Researcher: What stands out at this site is a phenylalanine in one of the target's loops, with a tyrosine on a nearby helix. The target is the VRR-NUC domain-containing protein from the Parcubacteria group, and the binder is an 85-residue minibinder.
Target sequence: MPIPRIKTTKAIVPSEDNECMALANYLRLKGLRFSHIAQETPAGSYQFGVWKPAYKTLKRNKEMGVNQGVPDYIVMIERKGTEKAGPRNNILLFIEMKRELGGKVSTEQSEWINALNKVFGVVAVVCCGFEEAKNFIDAYVK
Starting binder sequence: SFEVDFEGLSESDQRRVRRALQSVIIHIRIVLGEEGDELVELVRQGMMSLEEFEEQLKKRKVKKVVAKAFMKFYAYFKEVVEEAQ

The two are predicted to dock like this:
């Protein structure tokens, strides 16, 4: 069976959500421990054509310490400890996902990433598109 | 410069410098394995500029997204050394 060529839809750049879903599928395929870190609070809902703000949810989330800028994904790279690396050399990867083109990193996101990169055993990066995220993951997975 | 007397630093500064250095080293060893041993030694010497470190990553064909992370680690290490002086 011949390997089909990858068809790209002309002039369409995948959404950030589509890139994240592709990444999540890849992480599942690799059997890695990971999670998407949800940071958005529903702003409200329509009821009978009237916008109803979710004030209780917004207040509760703020009181629970929901903050802006945390990267989209946390991924655990678990090491078996048979190499020169010291014992308990698990690595935490944090990935902020952006569209392949046009994605912007907020000040809060940049501050989180910089702070995370100062923690021993942690790597935080921005990845523009699934392929960049895959390449990043592959560098840490043998 | 990393040639500044490391043992003359406070214990707090020595710990910070050691942690920043270890972060660079462990990630080099994870990504490059034994092929990174020479680069680890160059990093321990602390003499490379950011530009020289970047050239070492290019020489070893470290992928772009990984190299960006290493540049942040190395820049932080250099910053910690500067602050300790």
């Amino acid at each position: 069976m011949p390997i089909p060529r990858i068809k790209t839809t002309k002039a369409i750049v995948p959404s950030e959500d589509n890139e994240c879903m592709a990444l999540a599928n890849y992480l599942r395929l690799k059997g890695l421990r990971f999670s998407h870190i949800a940071q958005e609070t529903p702003a409200g809902s329509y009821q009978f054509g009237v916008w109803k703000p979710a004030y209780k949810t917004l207040k509760r989330n703020k009181e629970m310490g929901v903050n802006q800028g945390v990267p989209d994904y946390i991924v655990m790279i678990e090491r078996k400890g048979t190499e020169k690396a010291g014992p308990r050399n698990n690595i935490l990867l944090f990935i902020e996902m952006k569209r392949e083109l046009g994605g912007k990193v907020s000040t809060e996101q940049s501050e989180w990433i910089n702070a995370l990169n100062k923690v021993f055993g942690v790597v935080a990066v921005v990845c523009c598109g699934f392929e960049e995220a895959k390449n990043f993951i592959d560098a840490y997975v043998k | 410069s990393f040639e500044v007397d490391f043992e003359g630093l406070s214990e707090s500064d020595q710990r910070r410098v050691r942690r920043a250095l270890q972060s660079v080293i462990i990630h080099i060893r994870i990504v490059l394995g034994e092929e990174g041993d020479e680069l680890v030694e160059l990093v321990r010497q602390g003499m490379m500029s950011l530009e020289e470190f970047e050239e070492q990553l290019k020489k070893r064909k470290v992928k772009k997204v990984v190299a960006k992370a290493f540049m942040k680690f190395y820049a932080y290490f250099k910053e910690v050394v500067e602050e300790a002086q």
How does the starting design hold that phenylalanine?

Modeller: It is the target's F120, and the binder's helix 1 meets it with Q22 and I26. Further along that helix, H27 hydrogen-bonds to the target's Y140, and I30 reaches R79, I91 and Y140. Helix 4 covers the rest: V65 lies against E132, N135 and F136, K72 hydrogen-bonds to N114, F73 touches N117 and V123, and Y76 meets K118. All of this is computed: the structures are models, and whether a change raises, lowers or preserves binding is a calculated judgement, not a measurement.

Researcher: Trial 1 combines I26N on helix 1 with V65N and K72T on helix 4. Is this variant a stronger or weaker binder than the starting design?

Modeller: Much weaker, by prediction. I26 touches F120, V65 covers E132, N135 and F136, and K72 bonds to N114; with the changes, the model finds no reliable placement for the binder. Two greasy side chains become polar ones, which probably suits F120 and F136 poorly, but the trial can't say which change matters most. The starting design remains the current lead.

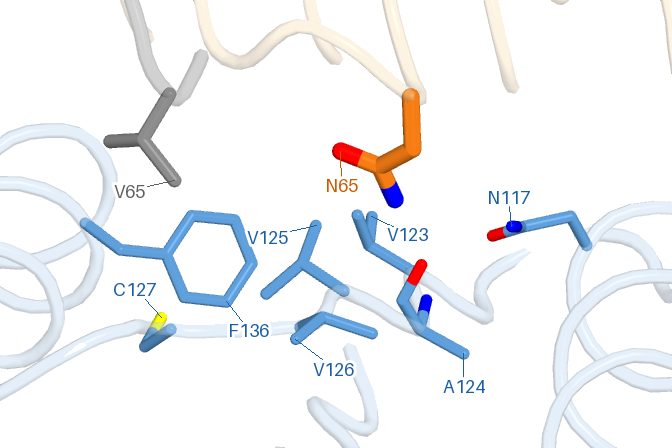
V65N laid onto the earlier design's pose, old side chain gray, new one orange, target residues blue, including V125 and F136. Each close-up shows one of several predicted models, with close polar atoms joined by dashes; the discussion ignores those that don't recur across predictions.

Researcher: Trial 2 is Q22F/I26M/V66Y. The first two face F120, and V66, on helix 4, lightly touches the target's F136 and A139. How would you characterise the impact on the bound state?

Modeller: It is strongly destabilised, according to the model, and again no trustworthy pose emerges. All three new side chains are greasy or aromatic, so polarity isn't the obvious problem. Added bulk may be, since tyrosine is far larger than valine, but the changes aren't separated. The lead is unchanged.

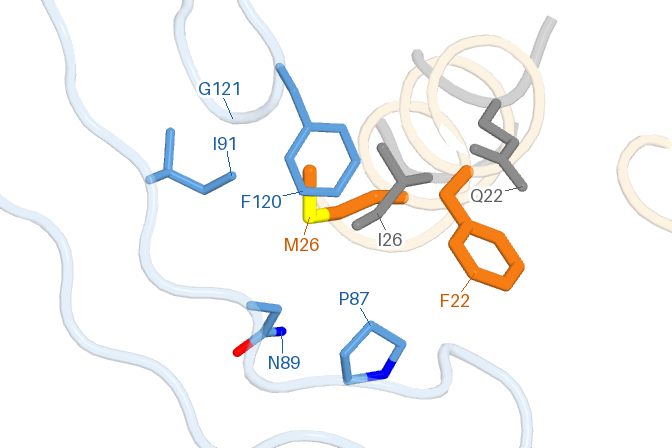
I26M and Q22F, with the target's I91, F120 and G121 among the residues drawn.

Researcher: Trial 3 is I26V/I30K/V66L. I30 sits on helix 1 against R79, I91 and Y140. What does the set do to binding?

Modeller: It weakens it greatly, the prediction says, and the bound arrangement is lost. I30K is a plausible contributor, because it brings a positive charge towards the target's R79, also positive, and gives up a greasy side chain beside I91. That is an inference from a three-way change. The starting design still leads.

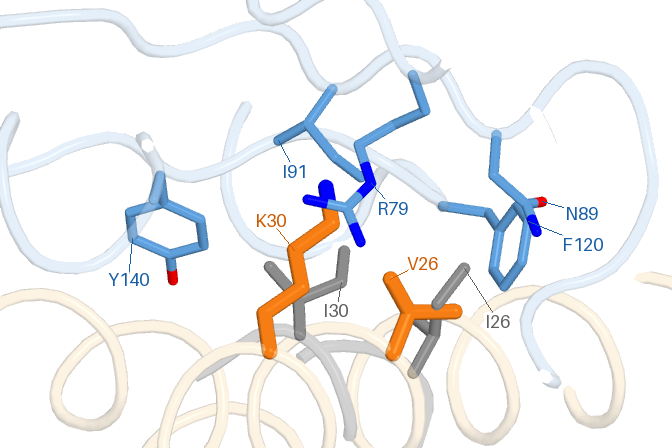
I30K and I26V laid onto the earlier design's pose, near the target's R79, I91, F120 and Y140.

Researcher: Trial 4 is a single change, R29S, on helix 1. R29 has no steady contact with the target. Explain what the change does to the binding of the binder.

Modeller: It enhances binding by a large margin, as predicted. S29 doesn't touch the target either. The one gain listed is elsewhere, where the binder's V31 now meets the target's A139. The contacts don't really explain so large an effect. R29S is carried forward as the current lead.

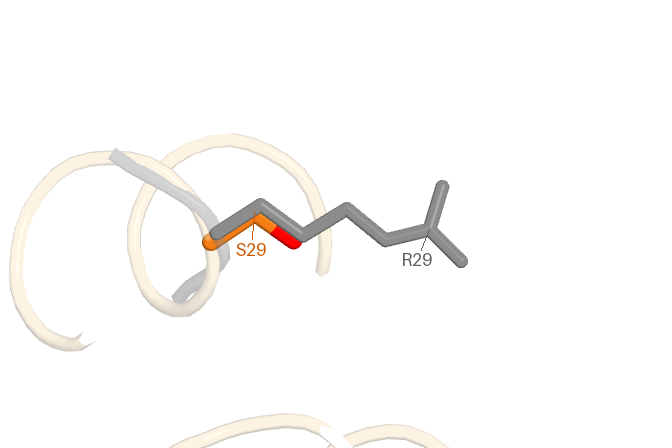
R29S on helix 1, with no target residue close enough to be drawn.

Researcher: Trial 5 builds on that with M48L/V66A. M48 is in a loop away from the target, while V66 now rests on F136. Would you classify binding as increased, decreased or unchanged?

Modeller: Decreased, and heavily, in the prediction; the pose can't be trusted any more. Alanine is smaller than valine and offers F136 less greasy surface, which may be part of it. M48L can't be ruled out, since the two come together. The R29S design stays in the lead.

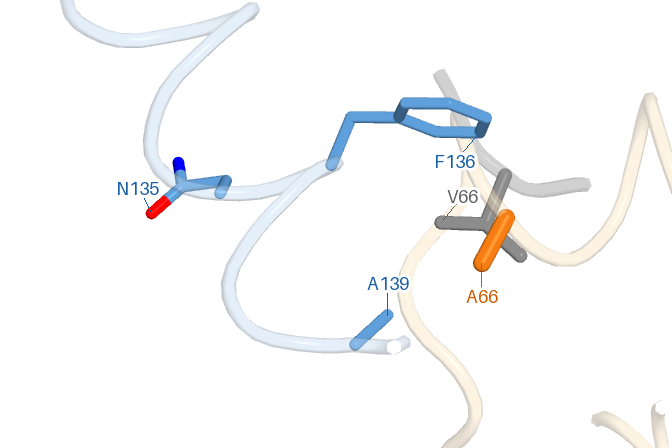
V66A, with the target's N135, F136 and A139.

Researcher: Trial 6 is Q22E/S23N/E34D. Q22 rests on F120, S23 only grazes it, and E34, on helix 2, has no steady contact. What would you expect against the target?

Modeller: Expect stronger binding, probably. E22 keeps its contact with F120 and D34 still has none. The visible difference is N23, which now rests on F120 and hydrogen-bonds through its side chain to the backbone of the target's G121. Asparagine's polar amide probably helps there, though the trial doesn't isolate it. All three changes are carried forward.

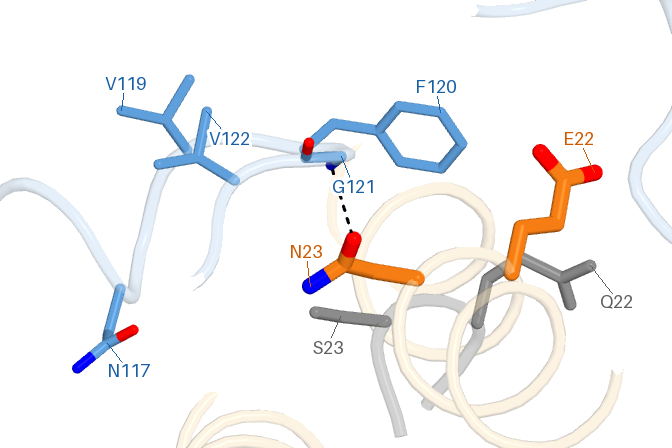
S23N and Q22E, beside the target's F120, G121 and V122.

Researcher: Trial 7 is I30L alone. Does it bind more strongly or more weakly than the current lead?

Modeller: More weakly, the model predicts. Yet L30 touches the same three target residues as I30: R79, I91 and Y140. The contact list therefore doesn't explain the loss; the different branching of the two side chains may fit the spot less well. I30 stays.

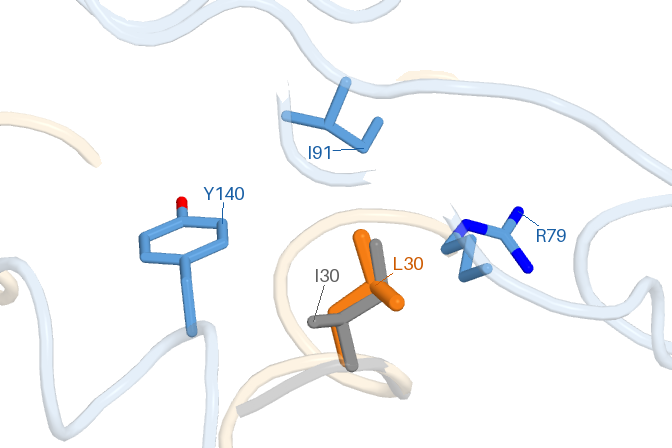
I30L, with the target's R79, I91 and Y140.

Researcher: Trial 8 is F73N on helix 4, where F73 lies against N117 and V123. How does that affect the bound state?

Modeller: The bound state is destabilised, by prediction. N73 loses V123 and keeps only a slight touch on N117. The likely reason is that asparagine is short and polar, so it gives up the greasy contact and gains no new one in return. F73 stays.

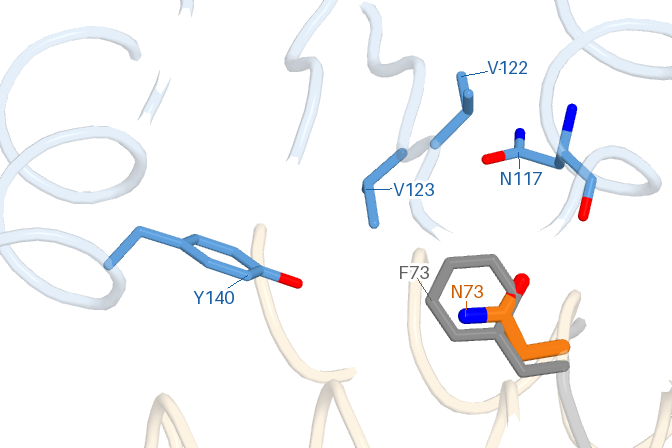
F73N, near the target's N117, V122 and V123.

Researcher: Trial 9 tests I26V by itself. In the current lead, I26 reaches R79, I91 and F120. What does the change do to binding?

Modeller: Nothing notable; predicted binding holds about steady. V26 has only light contact with P87, I91 and F120, and R79 drops out. Valine is smaller but still greasy, which may be enough here. With no clear gain, the lead keeps I26.

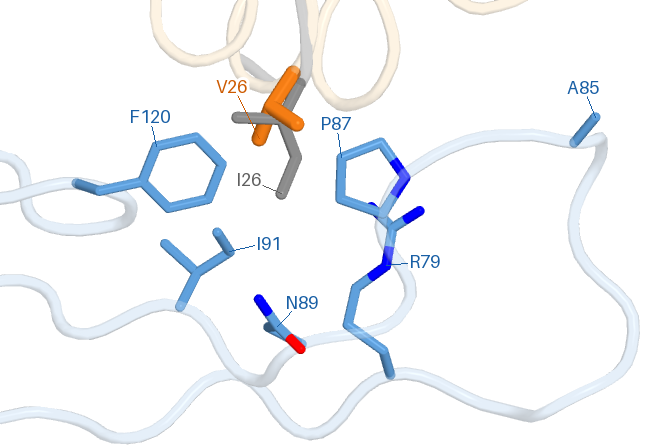
I26V, with the target's R79, P87, I91 and F120 among those drawn.

Researcher: Trial 10 is H27L. H27 touches V123 and Y140 and hydrogen-bonds to Y140. Explain the effect on binding.

Modeller: The change impairs it badly, the prediction says, and the model no longer settles on a dependable pose. This one stands alone, so the loss belongs to position 27. Leucine can't form a hydrogen bond through its side chain, so the bond to Y140 is probably what is missed. H27 stays.

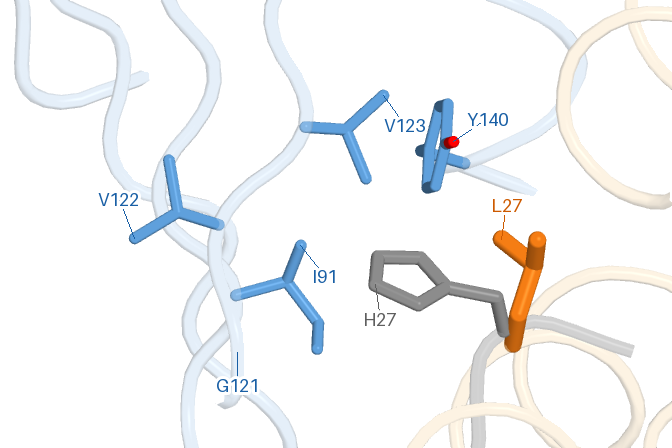
H27L, near the target's G121, V123 and Y140.

Researcher: Trial 11 is D37Y/Y76L. D37, on helix 2, has no steady contact in this lead, and Y76, on helix 4, rests on K118. Increased, decreased or unchanged?

Modeller: Decreased, on the predicted ranking. L76 still meets K118 and Y37 touches nothing steadily. Elsewhere V66 gains A139 while V65 loses V125. These shifts don't clearly explain the drop, and the two changes aren't separated. The lead holds.

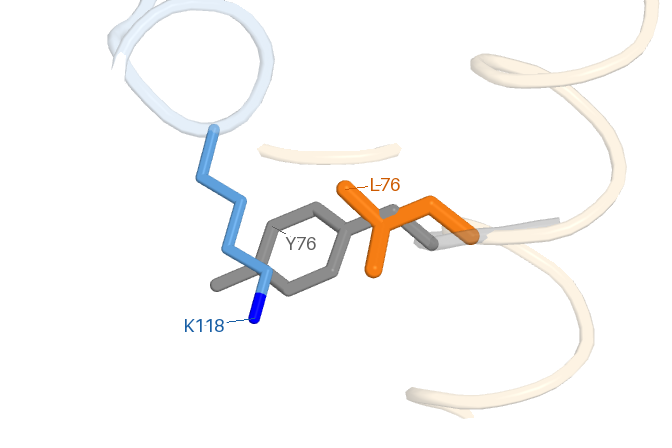
Y76L, with the target's K118.

Researcher: Trial 12 is I25W/F70V. I25, on helix 1, has no steady target contact, and F70, on helix 4, only brushes Y140. What would you expect?

Modeller: Expect much weaker binding, likely. W25 still has no steady contact and V70 still brushes Y140. Elsewhere D34 gains a salt bridge with the target's K84 and V66 gains A139, but V31 loses A139 and V65 loses V125. That mixed picture doesn't account for so large a fall. Neither change is kept.

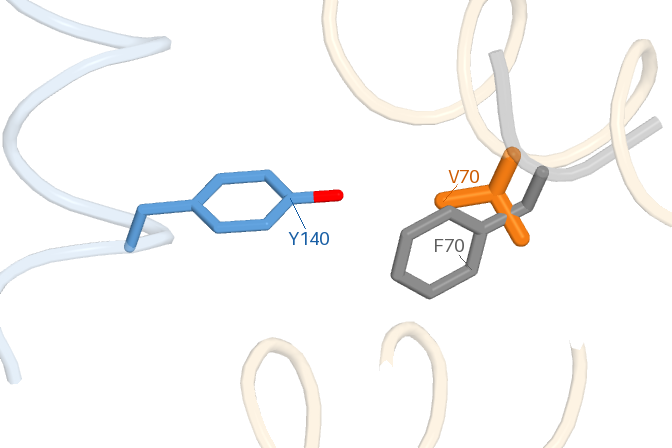
F70V, with the target's Y140.

Researcher: Trial 13 is D37E alone, on helix 2. Stronger or weaker than the lead?

Modeller: Neither; the prediction puts it about on par. Neither side chain has a steady target contact, and the negative charge is the same, so little difference is unsurprising. The lead keeps D37.

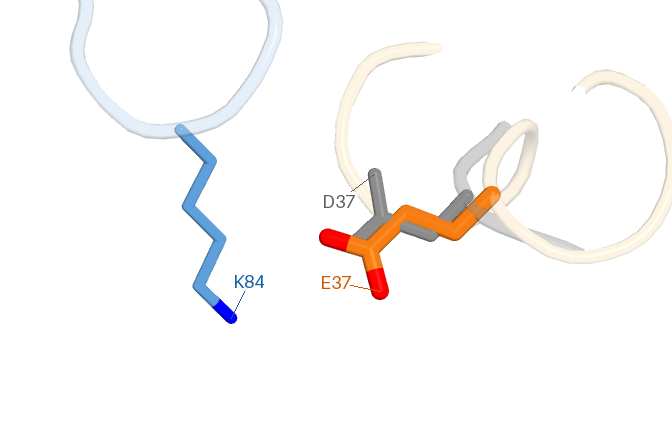
D37E, with the target's K84.

Researcher: Trial 14 is N23F/R44Y/V65D. N23 holds F120 and the backbone of G121, R44 on helix 2 touches nothing steadily, and V65 meets V125, E132 and F136. What happens to the bound state?

Modeller: It is strongly destabilised in the model, with no credible pose left. V65D is a reasonable suspect, since it puts a negative charge near the target's E132, also negative, and among greasy neighbours. N23F also gives up the side chain that bonds to G121, so the blame can't be assigned. The lead stands.

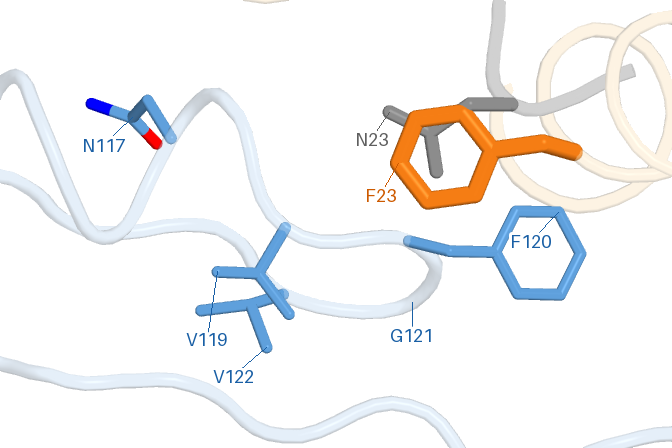
N23F, near the target's F120, G121 and V122.

Researcher: Trial 15 is E22D/G33N/R44K. E22 rests on F120; G33, in a loop, and R44 have no steady contact. What does this do to binding?

Modeller: Nothing notable, by prediction. D22 touches F120 more lightly, N33 just reaches K84, and K44 remains without steady contact. Two of the changes preserve charge, which may be why so little shifts. The lead is unchanged.

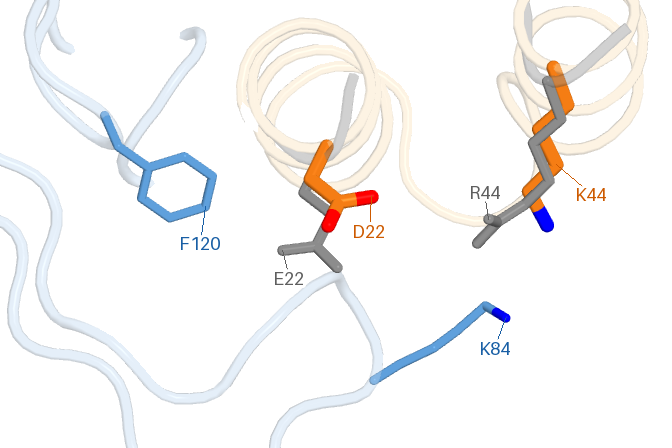
E22D and R44K, with the target's K84 and F120.

Researcher: Trial 16 is I26L/S29E, both on helix 1. I26 touches R79, I91 and F120, and S29, carried forward earlier, touches nothing steadily. Explain the effect.

Modeller: The pair enhances predicted binding. L26 keeps I91 and F120 but loses R79, and E29 still has no steady contact. Nothing in the contacts explains the gain, and the trial doesn't divide the credit. Both changes are carried forward.

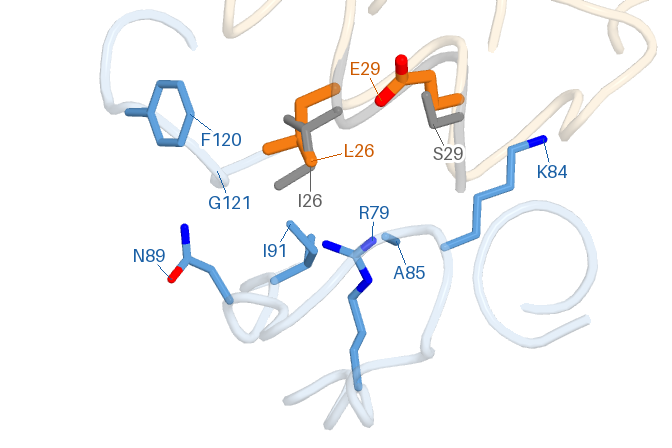
I26L and S29E, with the target's R79, I91 and F120 among those drawn.

Researcher: Trial 17 is R19E/L26Y/K72R. R19, on helix 1, now rests on F120, L26 meets I91 and F120, and K72 bonds to N114. How would you classify the effect?

Modeller: Unchanged, or near enough, in the prediction. Y26 touches N89, I91, F120 and G121 and hydrogen-bonds to the backbone of N90, and D37 gains a salt bridge with K84. Against that, E19 only grazes F120, and R72 swaps the N114 bond for light contacts with I113, N117 and A124. Gains and losses may offset each other. The lead stays.

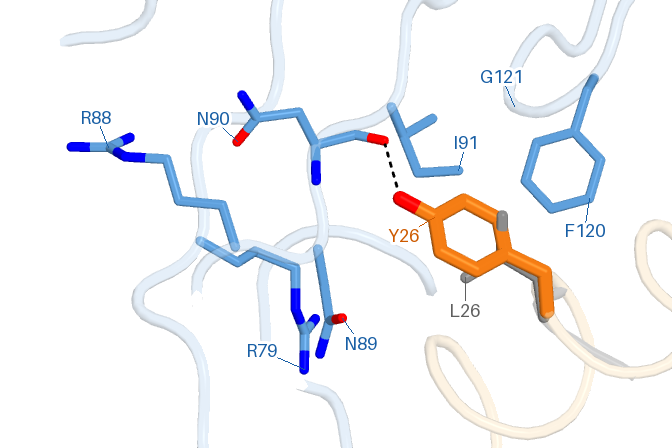
L26Y, near the target's N89, N90, I91 and F120.

Researcher: Trial 18 is F73K, where F73 meets N117 and V123. What would you expect?

Modeller: Expect roughly unchanged binding. K73 keeps V123 and hydrogen-bonds to the backbones of N117 and V122. Unlike the asparagine tried here, lysine has a long side chain, and its new bonds may make up for the lost aromatic ring. Elsewhere H27 gains G121, D37 gains K84 and K72 gains N117. The lead keeps F73.

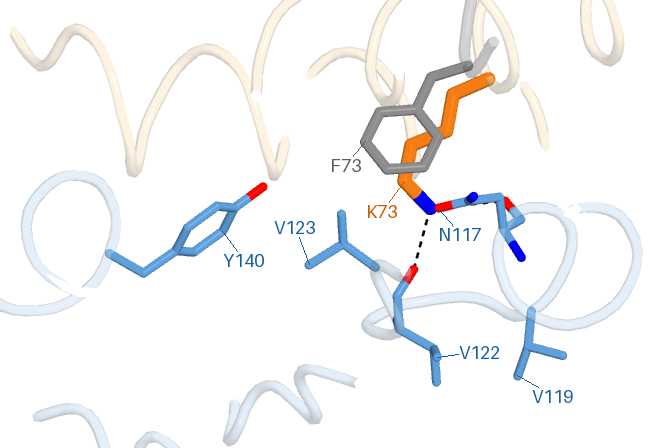
F73K, with the target's N117, V122 and V123.

Researcher: Trial 19 is V65P, close to the start of helix 4, where V65 meets V125, E132 and F136. Stronger or weaker?

Modeller: Neither; it is predicted to be about level with the lead. P65 keeps V125 and E132 but loses F136. Proline is often tolerated near the start of a helix, which may be why the change costs little. V65 stays.

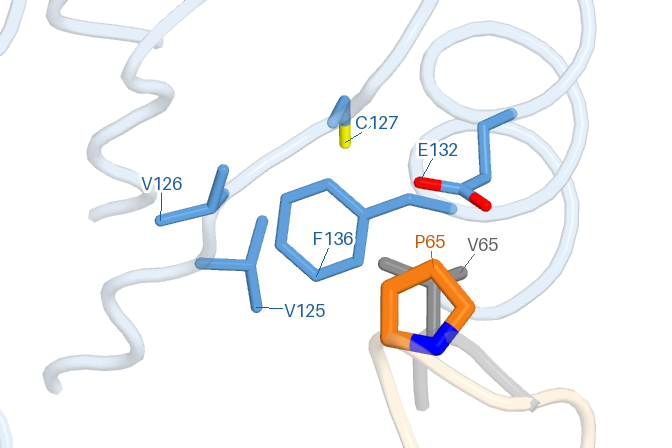
V65P, near the target's V125, E132 and F136.

Researcher: Which design is the overall best, then?

Modeller: The one from trial 16, carrying Q22E/S23N/I26L/R29E/E34D relative to the start. It is predicted to bind far more strongly than the starting design, with a confident modelled interface.
Final binder sequence: SFEVDFEGLSESDQRRVRRALENVILHIEIVLGDEGDELVELVRQGMMSLEEFEEQLKKRKVKKVVAKAFMKFYAYFKEVVEEAQ

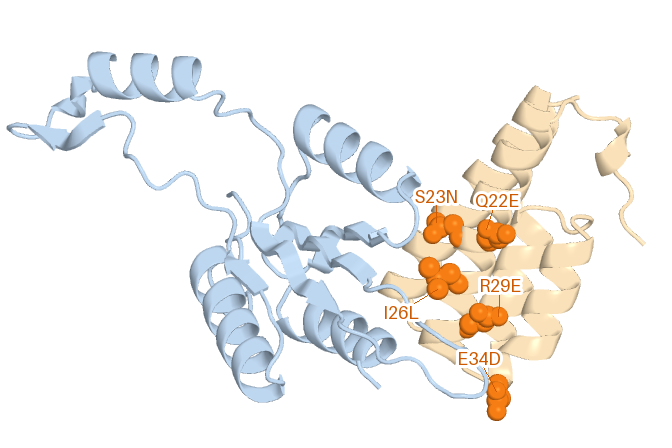
The whole final complex, target pale blue and binder pale orange, with the side chains that differ from the start as orange spheres.

Researcher: What does this target want from a binder?

Modeller: The predictions favor a helix 1 that serves F120 and Y140 together. Position 27 wants histidine, which bonds to Y140; leucine alone is very costly. Position 30 wants isoleucine, since even leucine is worse. Position 26 is more forgiving: valine alone costs little, and leucine and tyrosine appear in sets that hold up or improve. Asparagine at 23 looks useful for F120 and the G121 backbone, though it was only tested in company.

On helix 4, position 73 needs reach: phenylalanine or lysine serves, asparagine doesn't. Position 65 accepts valine or proline, while asparagine and aspartate appear only in sets that fail. Valine at 66 is the safe choice, as every set that replaces it fares far worse, and K72 and Y76 are worth keeping for N114 and K118.

Be wary of polar or charged side chains against the greasy patches, though most of that evidence comes from combined changes. And don't ignore position 29: removing its arginine is predicted to help greatly, for reasons the contacts don't show.